# Shaping a minibinder against an LprI-like domain

A methionine sits on a loop at the site we are studying, offering a long, flexible, greasy side chain to anything that docks there. Nearby helices add two more methionines, other hydrophobic residues and a couple of acidic ones. The target is a lysozyme inhibitor LprI-like N-terminal domain-containing protein from Cognatishimia, and the sequence here may be just one domain of it.

Target sequence: MRILTFLLALLAAPVVADDLDCSNAMTQQAMNQCAHASYELADEELNRAYKLAVAQAREMDEYLQDGEEPAVTLLRDAQRAWIAFRDKACEVDSLVVRGGSMQPLIYAGCLEQQTRARTESLLAFAKGML

Starting binder, a helical design of 92 residues: MSEEEKERKLRRGMRTLAYYFERTKDNRKMLKFGVIYFAQEAAEILGPEPEEPALEFIQKVFSNDEEYEEFKKYLGEKLAEFLKEEEEEEEQ

Predicted structure:
């Protein structure tokens, strides 16, 4: 009874996607999962870059004058608008294979590319004016 | 499947790969996935015999930096030639 219960629990244990071998992924399901994982890594870098950009904007706002809109507000509003744009633009990009099993692959690749490009812009802002 | 339908599907696959190449050429892993997808789609259209050799070639090339860069250049040139030919056909 205990041994069977233990074995069933082992079989039911969740397997985290870290067992995925992306260097050998060849099924569409595996390739789509690997593309999504790559986007998640890019999104983590974006979030780090955004925190640095917010820190820079807060420093600017220490010298905020009457009638000026806070830099942190402008940055937050720009980031929200950019996220909405990215998601819709990448949805459109994926239409080249609409209804096919490659559609999630194209969508995730687009998200990663756009996210990495935005990260570069946020890091440049975080460094200040050049 | 008629020869006309085979050609239409292969041309669609080539356009998809060309679109994908421009978006992934700086991301080796993602470019590899697109090339694998195209090879598998082509094998469904043309027959399975070349599929295994093509996948073995892809794995070998994408594992070696020098071979990868040579293949990427070759692929980019061939996809550009394909798109040019399609554009000229549409203008007629």
């Amino acid at each position: 009874m205990r041994i069977l219960t233990f074995l069933l629990a082992l079989l039911a244990a969740p397997v985290v996607a870290d067992d995925l071998d992306c260097s050998n992924a060849m099924t569409q399901q595996a390739m789509n999962q690997c593309a999504h994982a790559s986007y998640e890594l890019a999104d983590e870098e974006l979030n780090r870059a955004y925190k640095l950009a917010v820190a820079q904007a807060r420093e600017m706002d220490e010298y905020l004058q009457d009638g000026e809109e806070p830099a942190v507000t402008l940055l937050r509003d720009a980031q929200r608008a950019w996220i909405a744009f990215r998601d819709k633009a990448c949805e459109v990009d994926s239409l080249v294979v609409r209804g096919g099993s490659m559609q999630p692959l194209i969508y995730a690749g687009c998200l990663e590319q756009q996210t990495r490009a935005r990260t570069e812009s946020l890091l440049a802002f975080a460094k200040g004016m050049l | 499947m008629s020869e006309e339908e085979k050609e239409r599907k292969l041309r669609r696959g080539m356009r998809t790969l060309a679109y994908y190449f421009e978006r992934t050429k700086d991301n080796r892993k993602m470019l590899k996935f697109g090339v694998i997808y195209f090879a598998q789609e082509a094998a469904e259209i043309l027959g399975p015999e070349p599929e295994e050799p093509a996948l073995e070639f892809i794995q070998k090339v994408f594992s070696n930096d020098e071979e990868y860069e040579e293949f990427k250049k070759y692929l980019g040139e061939k996809l550009a030639e394909f798109l040019k030919e399609e554009e000229e056909e549409e203008e007629q």

Every structure here, and every verdict on whether binding rises, falls or holds, comes from computation rather than measurement. Substitutions are always in the binder. Each variant is built on and compared with the parent sequence, meaning the best design so far.

## 1. p.Phe33Asp

Phe33, on the binder's second helix, rests against the target's Ala25, Met31, Cys34 and Leu105. As long as p.Phe33Asp is included, the binder is predicted to underperform the parent sequence. The variant has no reliable docked position, plausibly because a short, charged side chain is a poor substitute for a ring in such an oily pocket.

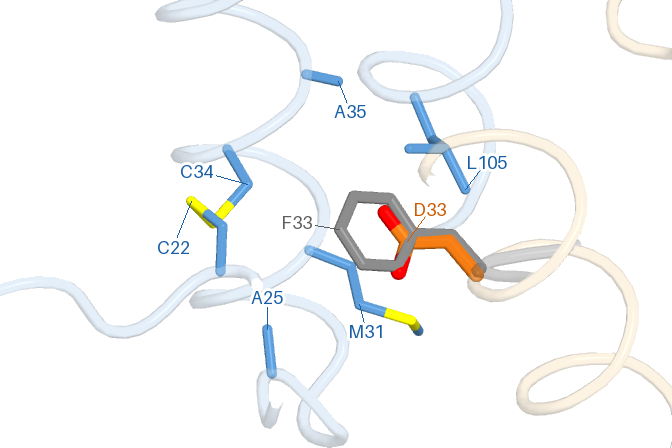
The p.Phe33Asp variant overlaid on the parent's pose near target Met31, Cys34 and Leu105, with the old side chain gray, the new one orange and target residues blue. Only one of the repeated predictions is pictured each time, with dashes for its possible hydrogen bonds; the text goes by what most predictions agree on, which may be fewer bonds.

## 2. p.Tyr20Ala, p.Phe33Val and p.Ile36Val

Tyr20, on the first helix, lies against target Met102, Leu105 and Ile106. Phe33 occupies its pocket, and Ile36 touches target Met31. In this variant, the binder's modelled hold on the target is weaker, and no convincing complex emerges. All three side chains shrink, so lost packing is a likely cause, though the blame cannot be divided.

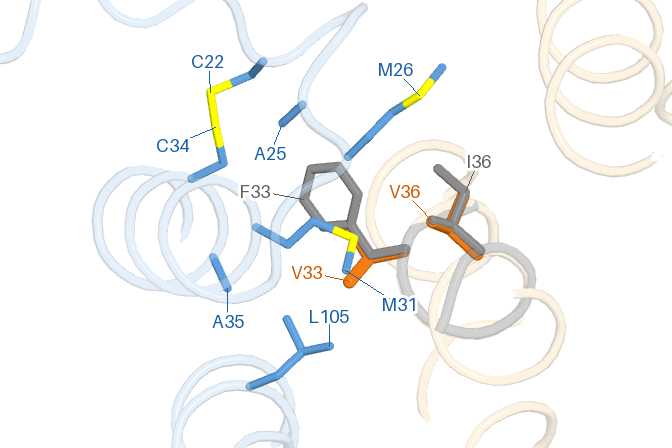
Substitutions p.Phe33Val and p.Ile36Val overlaid on the parent's pose, near target Met26, Met31 and Leu105.

## 3. p.Phe33Ile

Here the ring that meets target Ala25, Met31, Cys34 and Leu105 gives way to isoleucine, and predicted binding worsens. Again the binder finds no dependable placement. Hydrophobicity alone seems insufficient: a branched side chain probably lacks the reach and flat face of the ring.

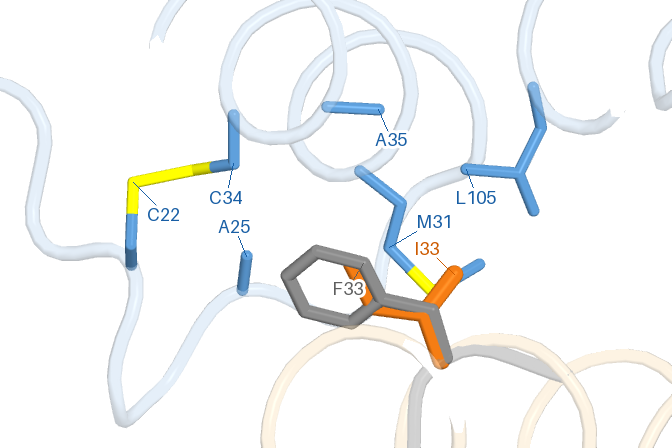
The p.Phe33Ile variant overlaid on the parent's pose, near target Ala25, Met31, Cys34 and Leu105.

## 4. p.Ile36Tyr and p.Leu55Phe

Ile36 touches target Met31, while Leu55, on the third helix, touches target Met26. The variant's computed grip is looser than before, and its docking is too uncertain to read contacts from. Two added rings may crowd these methionines, but either substitution could be responsible.

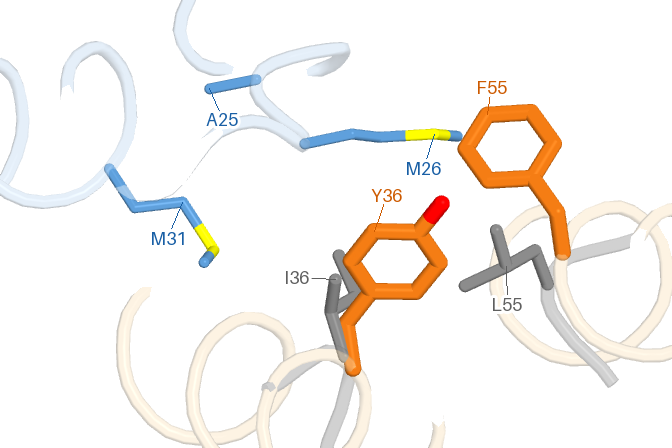
Substitutions p.Ile36Tyr and p.Leu55Phe overlaid on the parent's pose, near target Ala25, Met26 and Met31.

## 5. p.Thr16Ile and p.Thr24Phe

Both threonines belong to the first helix. Thr16 sits against target Val97, and Thr24 has no lasting contact with the target. Predicted binding after these substitutions is far better than that of the parent sequence.

The binder repositions, with Ile16 still on target Val97 and Phe24 now lying against target Ile106 and Gly109. Glycine has no side chain, so it leaves a flat patch of helix that a ring can cover. That is an appealing explanation, although Ile16 may also contribute. Both substitutions enter the parent sequence.

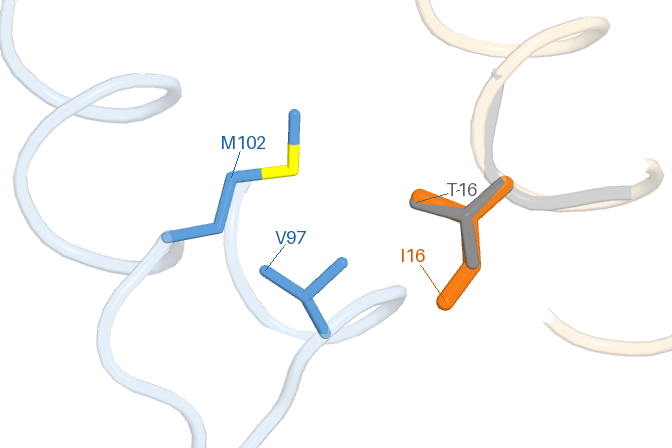
Substitution p.Thr16Ile near target Val97 and Met102, with the old binder overlaid on the new pose.

## 6. p.Phe24Tyr, p.Pro50Leu and p.Tyr74Lys

Phe24 covers target Ile106 and Gly109. Neither Pro50, in a loop, nor Tyr74, on the fourth helix, steadily touches the target. In silico, this trio should lower affinity.

Tyr24 stays on target Gly109 and hydrogen-bonds to the backbone of Ile106 and Cys110, but no longer packs against Ile106. Those bonds may not repay the cost of burying a hydroxyl. Leu50 and Lys74 remain out of contact, yet could affect the binder's fold.

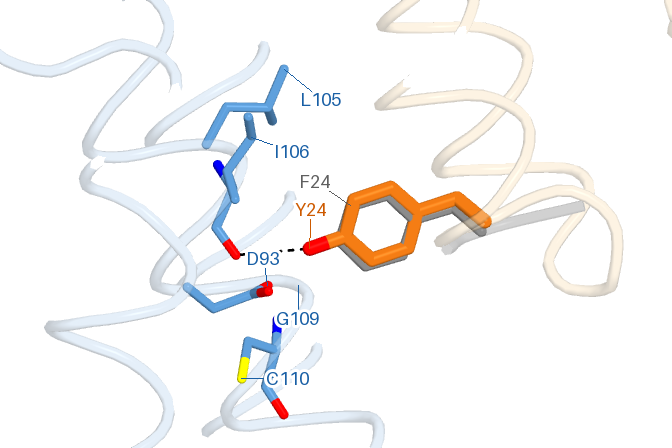
Substitution p.Phe24Tyr beside target Ile106, Gly109 and Cys110.

## 7. p.Tyr19Phe, p.Lys32Ile and p.Val35Ile

Tyr19 leans on target Val96, Lys32 hydrogen-bonds to the backbone of target Ser23, and Val35 has no regular partner on the target. With all three substitutions included, the binder is expected to track the parent sequence closely.

Phe19 touches target Asp93 and Val96, while neither new isoleucine engages the target. The bond to Ser23 is gone, so it is either dispensable or offset by gains elsewhere. The parent sequence stays as it is.

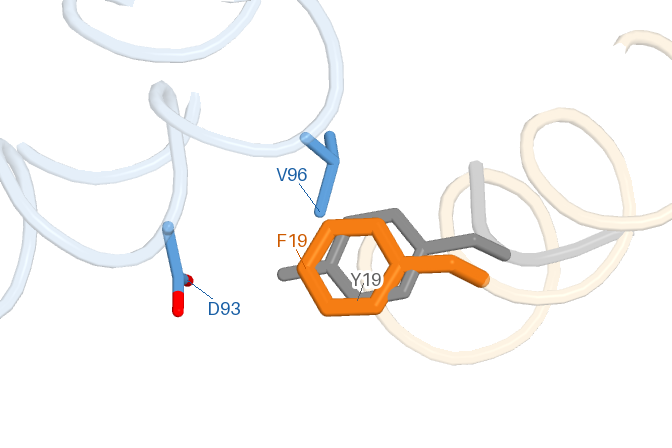
Substitution p.Tyr19Phe beside target Asp93 and Val96.

## 8. p.Gly34Ile

The binder's Gly34, in the second helix, only grazes target Met102. In the p.Gly34Ile variant, the predicted hold on the target is stronger.

Ile34 reaches target Met102 and Ile106, probably filling space that glycine left empty, and it may steady the helix too. The binder settles differently, with its Tyr20 leaving target Met102 and Leu105 for Val96, Val97 and the backbone of Asp93. Ile34 is carried forward.

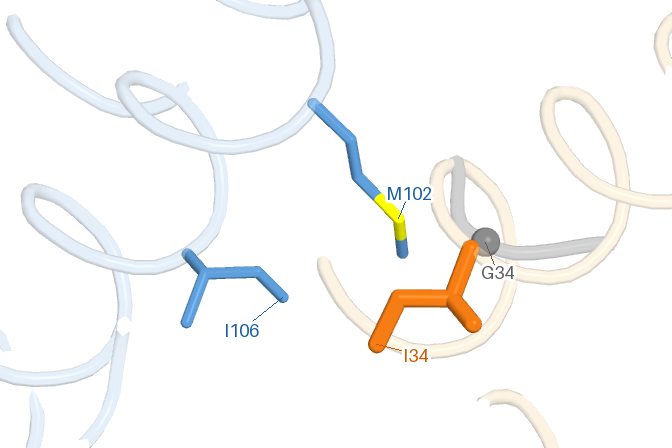
Substitution p.Gly34Ile beside target Met102 and Ile106.

## 9. p.Tyr20Val and p.Gln59Arg

Tyr20 now bonds to the backbone of target Asp93 and touches Val96, Val97 and Ile106. Gln59, on the third helix, rests on target Met26 and hydrogen-bonds to Asn24 and the Ser23 backbone. When both are replaced, computed binding worsens.

In the altered pose, Val20 retains only target Ile106. Arg59 keeps target Asn24 and Met26 but loses Ser23. Valine may be too short for this position, though its effect is not isolated.

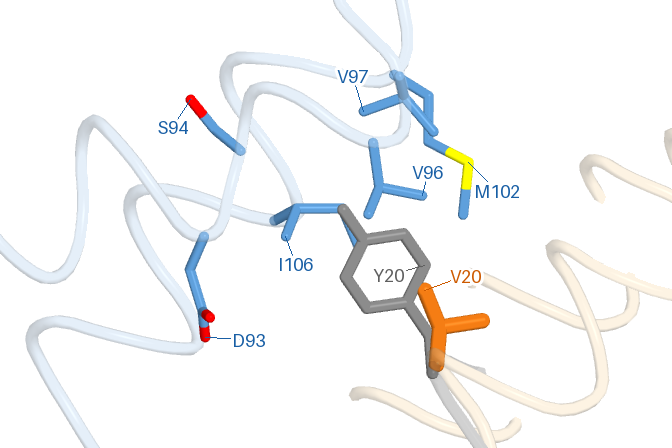
Substitution p.Tyr20Val near target Asp93, Val96, Val97 and Ile106.

## 10. p.Phe33Asp and p.Tyr37Met

Phe33 still fills the pocket between target Ala25, Met31, Cys34 and Leu105, and Tyr37, one turn along, touches target Met102. This variant's predicted grip is looser than before.

This time an aspartate variant does dock, but Asp33 reaches only target Met31 and Leu105. Met37 spreads across target Gln28, Met31, Met102 and Leu105, which apparently cannot make up for the missing ring.

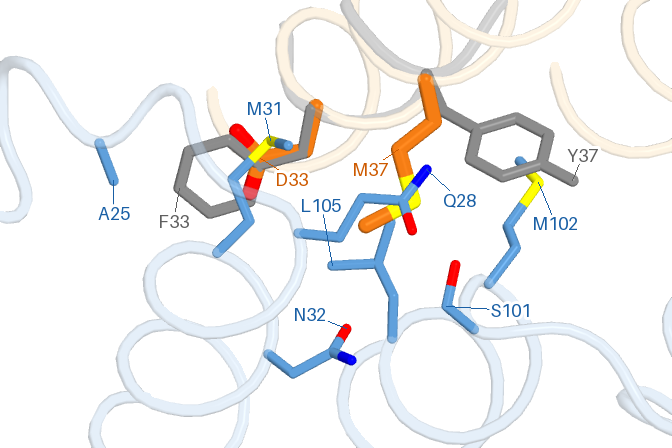
Substitutions p.Phe33Asp and p.Tyr37Met near target Gln28, Met31, Met102 and Leu105.

## 11. p.Tyr20Leu, p.Arg23Lys and p.Lys29Met

Tyr20 contacts target Asp93, Val96, Val97 and Ile106. Arg23 forms a salt bridge with target Asp93 and a backbone hydrogen bond with Gln113, while Lys29 pairs with target Glu112. Modelled binding after these substitutions is better than that of the parent sequence.

The pose adjusts, and Leu20 settles on target Met102 and Ile106, as the binder's Ile34 lets go of Met102. Lys23 preserves both of arginine's interactions, gains another hydrogen bond to target Gln113 and packs against Asp93 and Cys110. Met29 trades its salt bridge for contact with target Cys34 and Ala35. Snugger hydrophobic packing may explain the gain, but no single substitution can claim it. All three join the parent sequence.

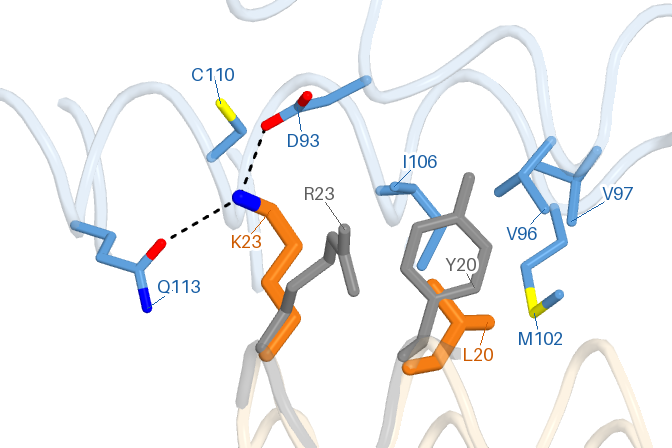
Substitutions p.Tyr20Leu and p.Arg23Lys near target Asp93, Met102, Ile106, Cys110 and Gln113.

## 12. p.Phe24Gln, p.Ile36Phe and p.Tyr37Lys

Phe24 spans target Ile106, Gly109 and Cys110. Ile36 touches target Met26 and Met31, and Tyr37 touches Met102. In silico, these substitutions should reduce affinity for the target.

The binder shifts, and Gln24 holds only target Gly109, through packing and a backbone hydrogen bond. Phe36 keeps both methionines, while Lys37 bonds to target Gln28 and touches Met31 and Met102. Reduced hydrophobic cover at position 24 is a reasonable suspect, though not the only one.

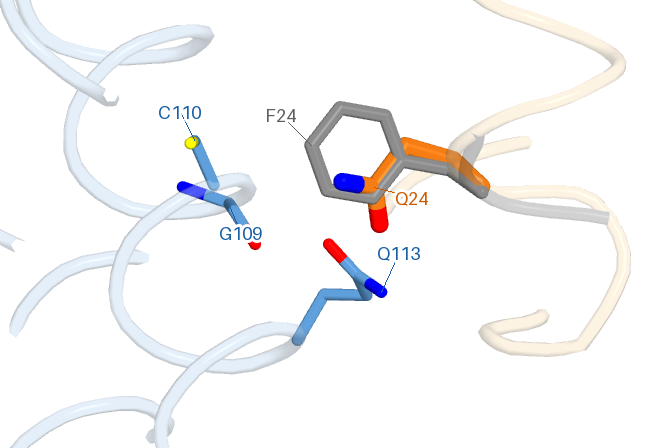
Substitution p.Phe24Gln near target Gly109, Cys110 and Gln113, with the old binder overlaid on the new pose.

## 13. p.Phe33Tyr

This substitution adds a hydroxyl to the ring that sits among target Ala25, Met31, Cys34 and Leu105. With it included, the binder is predicted to perform much like the parent sequence.

Tyr33 keeps all those contacts and adds a hydrogen bond to the backbone of target Cys22. The ring appears to be what matters, with the hydroxyl merely tolerated. The parent sequence retains Phe33.

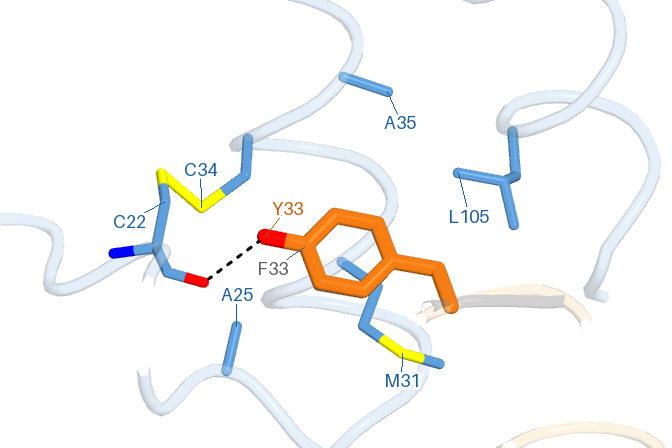
Substitution p.Phe33Tyr among target Cys22, Ala25, Met31, Cys34 and Leu105.

## 14. p.Gln59Asn

Gln59 reaches Ser23, Asn24 and Met26 in the target's loop. In the p.Gln59Asn variant, the computed hold on the target is essentially unchanged.

The pose moves and the shorter amide keeps just the hydrogen bond to target Asn24, suggesting that the other contacts count for little. Gln59 stays in the parent sequence.

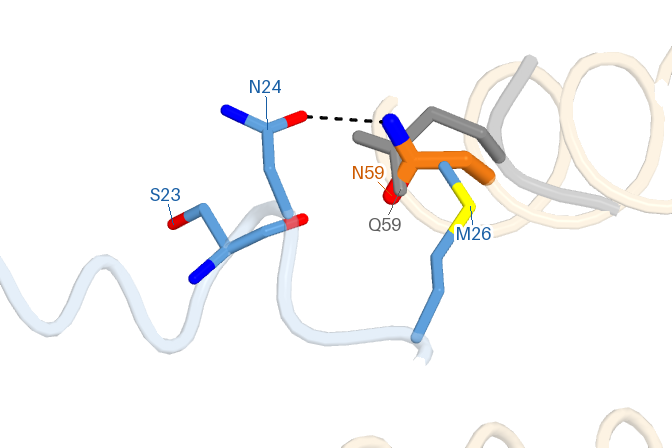
Substitution p.Gln59Asn beside target Ser23, Asn24 and Met26.

## 15. p.Leu20Glu and p.Phe33Tyr

Leu20 lies on target Met102 and Ile106, and Phe33 sits in its usual pocket. With both substitutions made, predicted binding declines.

The binder repositions, yet Tyr33 makes the same contacts as when introduced alone. Glu20 loses target Met102 and brings a negative charge close to target Asp93. Since Tyr33 was neutral by itself, the glutamate is the likely cause, through repulsion and poorer packing.

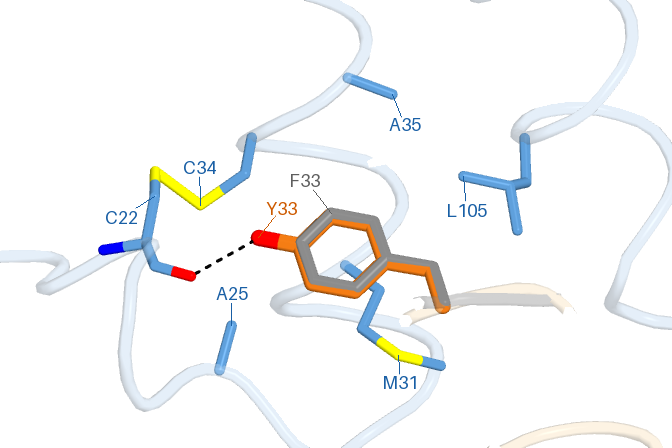
Substitution p.Phe33Tyr near target Cys22, Met31, Cys34 and Leu105.

## 16. p.Leu20Pro

Proline now replaces the leucine that touches target Met102 and Ile106. The variant's modelled grip is looser than before.

Pro20 keeps only target Ile106, and the binder's Ile16 loses contact with target Val96. Proline is short and cannot donate a backbone hydrogen bond, so it probably both underfills the site and strains the first helix.

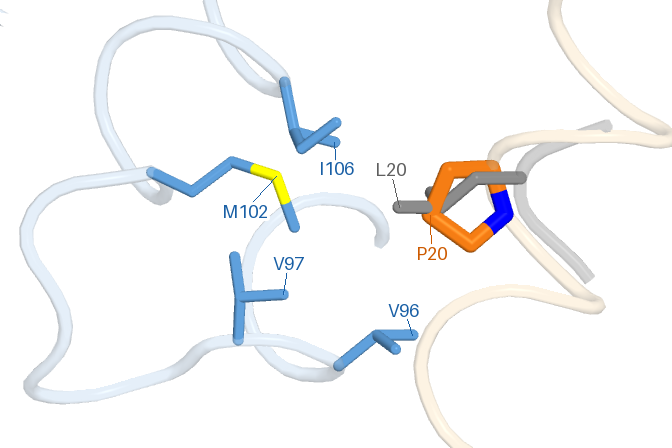
Substitution p.Leu20Pro near target Val96, Val97, Met102 and Ile106.

## 17. p.Phe24Leu

Phe24 lies across target Ile106, Gly109 and Cys110. Expected binding after p.Phe24Leu is worse than that of the parent sequence.

Leu24 hardly reaches target Ile106, the pose changes, and the binder's Ile34 loses that residue too. This single substitution suggests that the patch calls for a broad, flat ring, and that being hydrophobic is not enough.

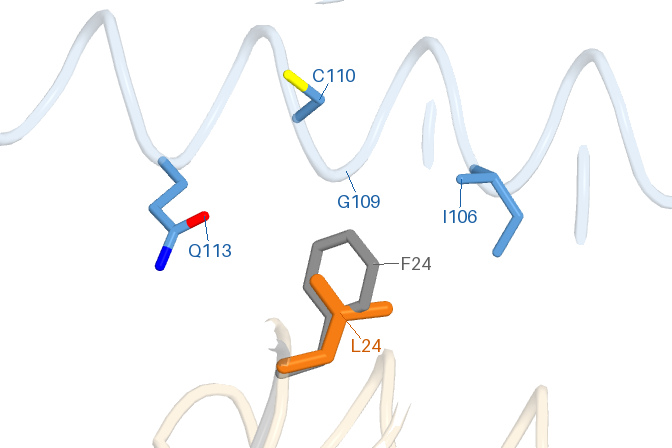
Substitution p.Phe24Leu near target Ile106, Gly109, Cys110 and Gln113.

## What this target wants from a binder

The best design is variant 11, which carries p.Thr16Ile, p.Tyr20Leu, p.Arg23Lys, p.Thr24Phe, p.Lys29Met and p.Gly34Ile. It is predicted to bind far better than the starting design, with a confidently modelled interface.

Final sequence: MSEEEKERKLRRGMRILAYLFEKFKDNRMMLKFIVIYFAQEAAEILGPEPEEPALEFIQKVFSNDEEYEEFKKYLGEKLAEFLKEEEEEEEQ

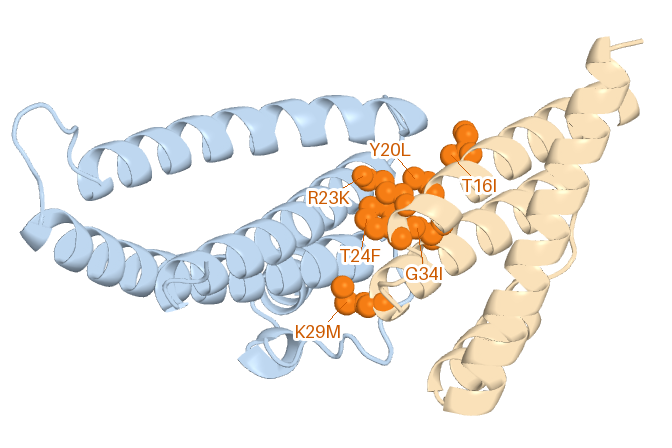
The final complex, with the target pale blue, the binder pale orange and side chains that differ from the start shown as orange spheres.

The predictions favor two aromatic anchors on the binder. Position 33 takes phenylalanine or tyrosine in the pocket formed by target Ala25, Met31, Cys34 and Leu105. Position 24 does best with phenylalanine over target Ile106, Gly109 and Cys110.

Between them, the models favor aliphatic bulk, with isoleucine at 34 and leucine at 20 against the target's Met102 and Ile106 patch. Ile16 near target Val96, Met29 on target Cys34 and Ala35, and a positive charge at 23 facing target Asp93 also belong to the preferred design, though none was tested alone. The binder's polar contacts from positions 32 and 59 to the target's loop look more forgiving.

The predictions argue against replacing either anchor with a smaller side chain, even a hydrophobic one, and against acid at 33 or acid or proline at 20. Extra hydrogen bonds at the anchors bring no predicted gain, so covering the target's hydrophobic patches with well-fitting side chains comes first.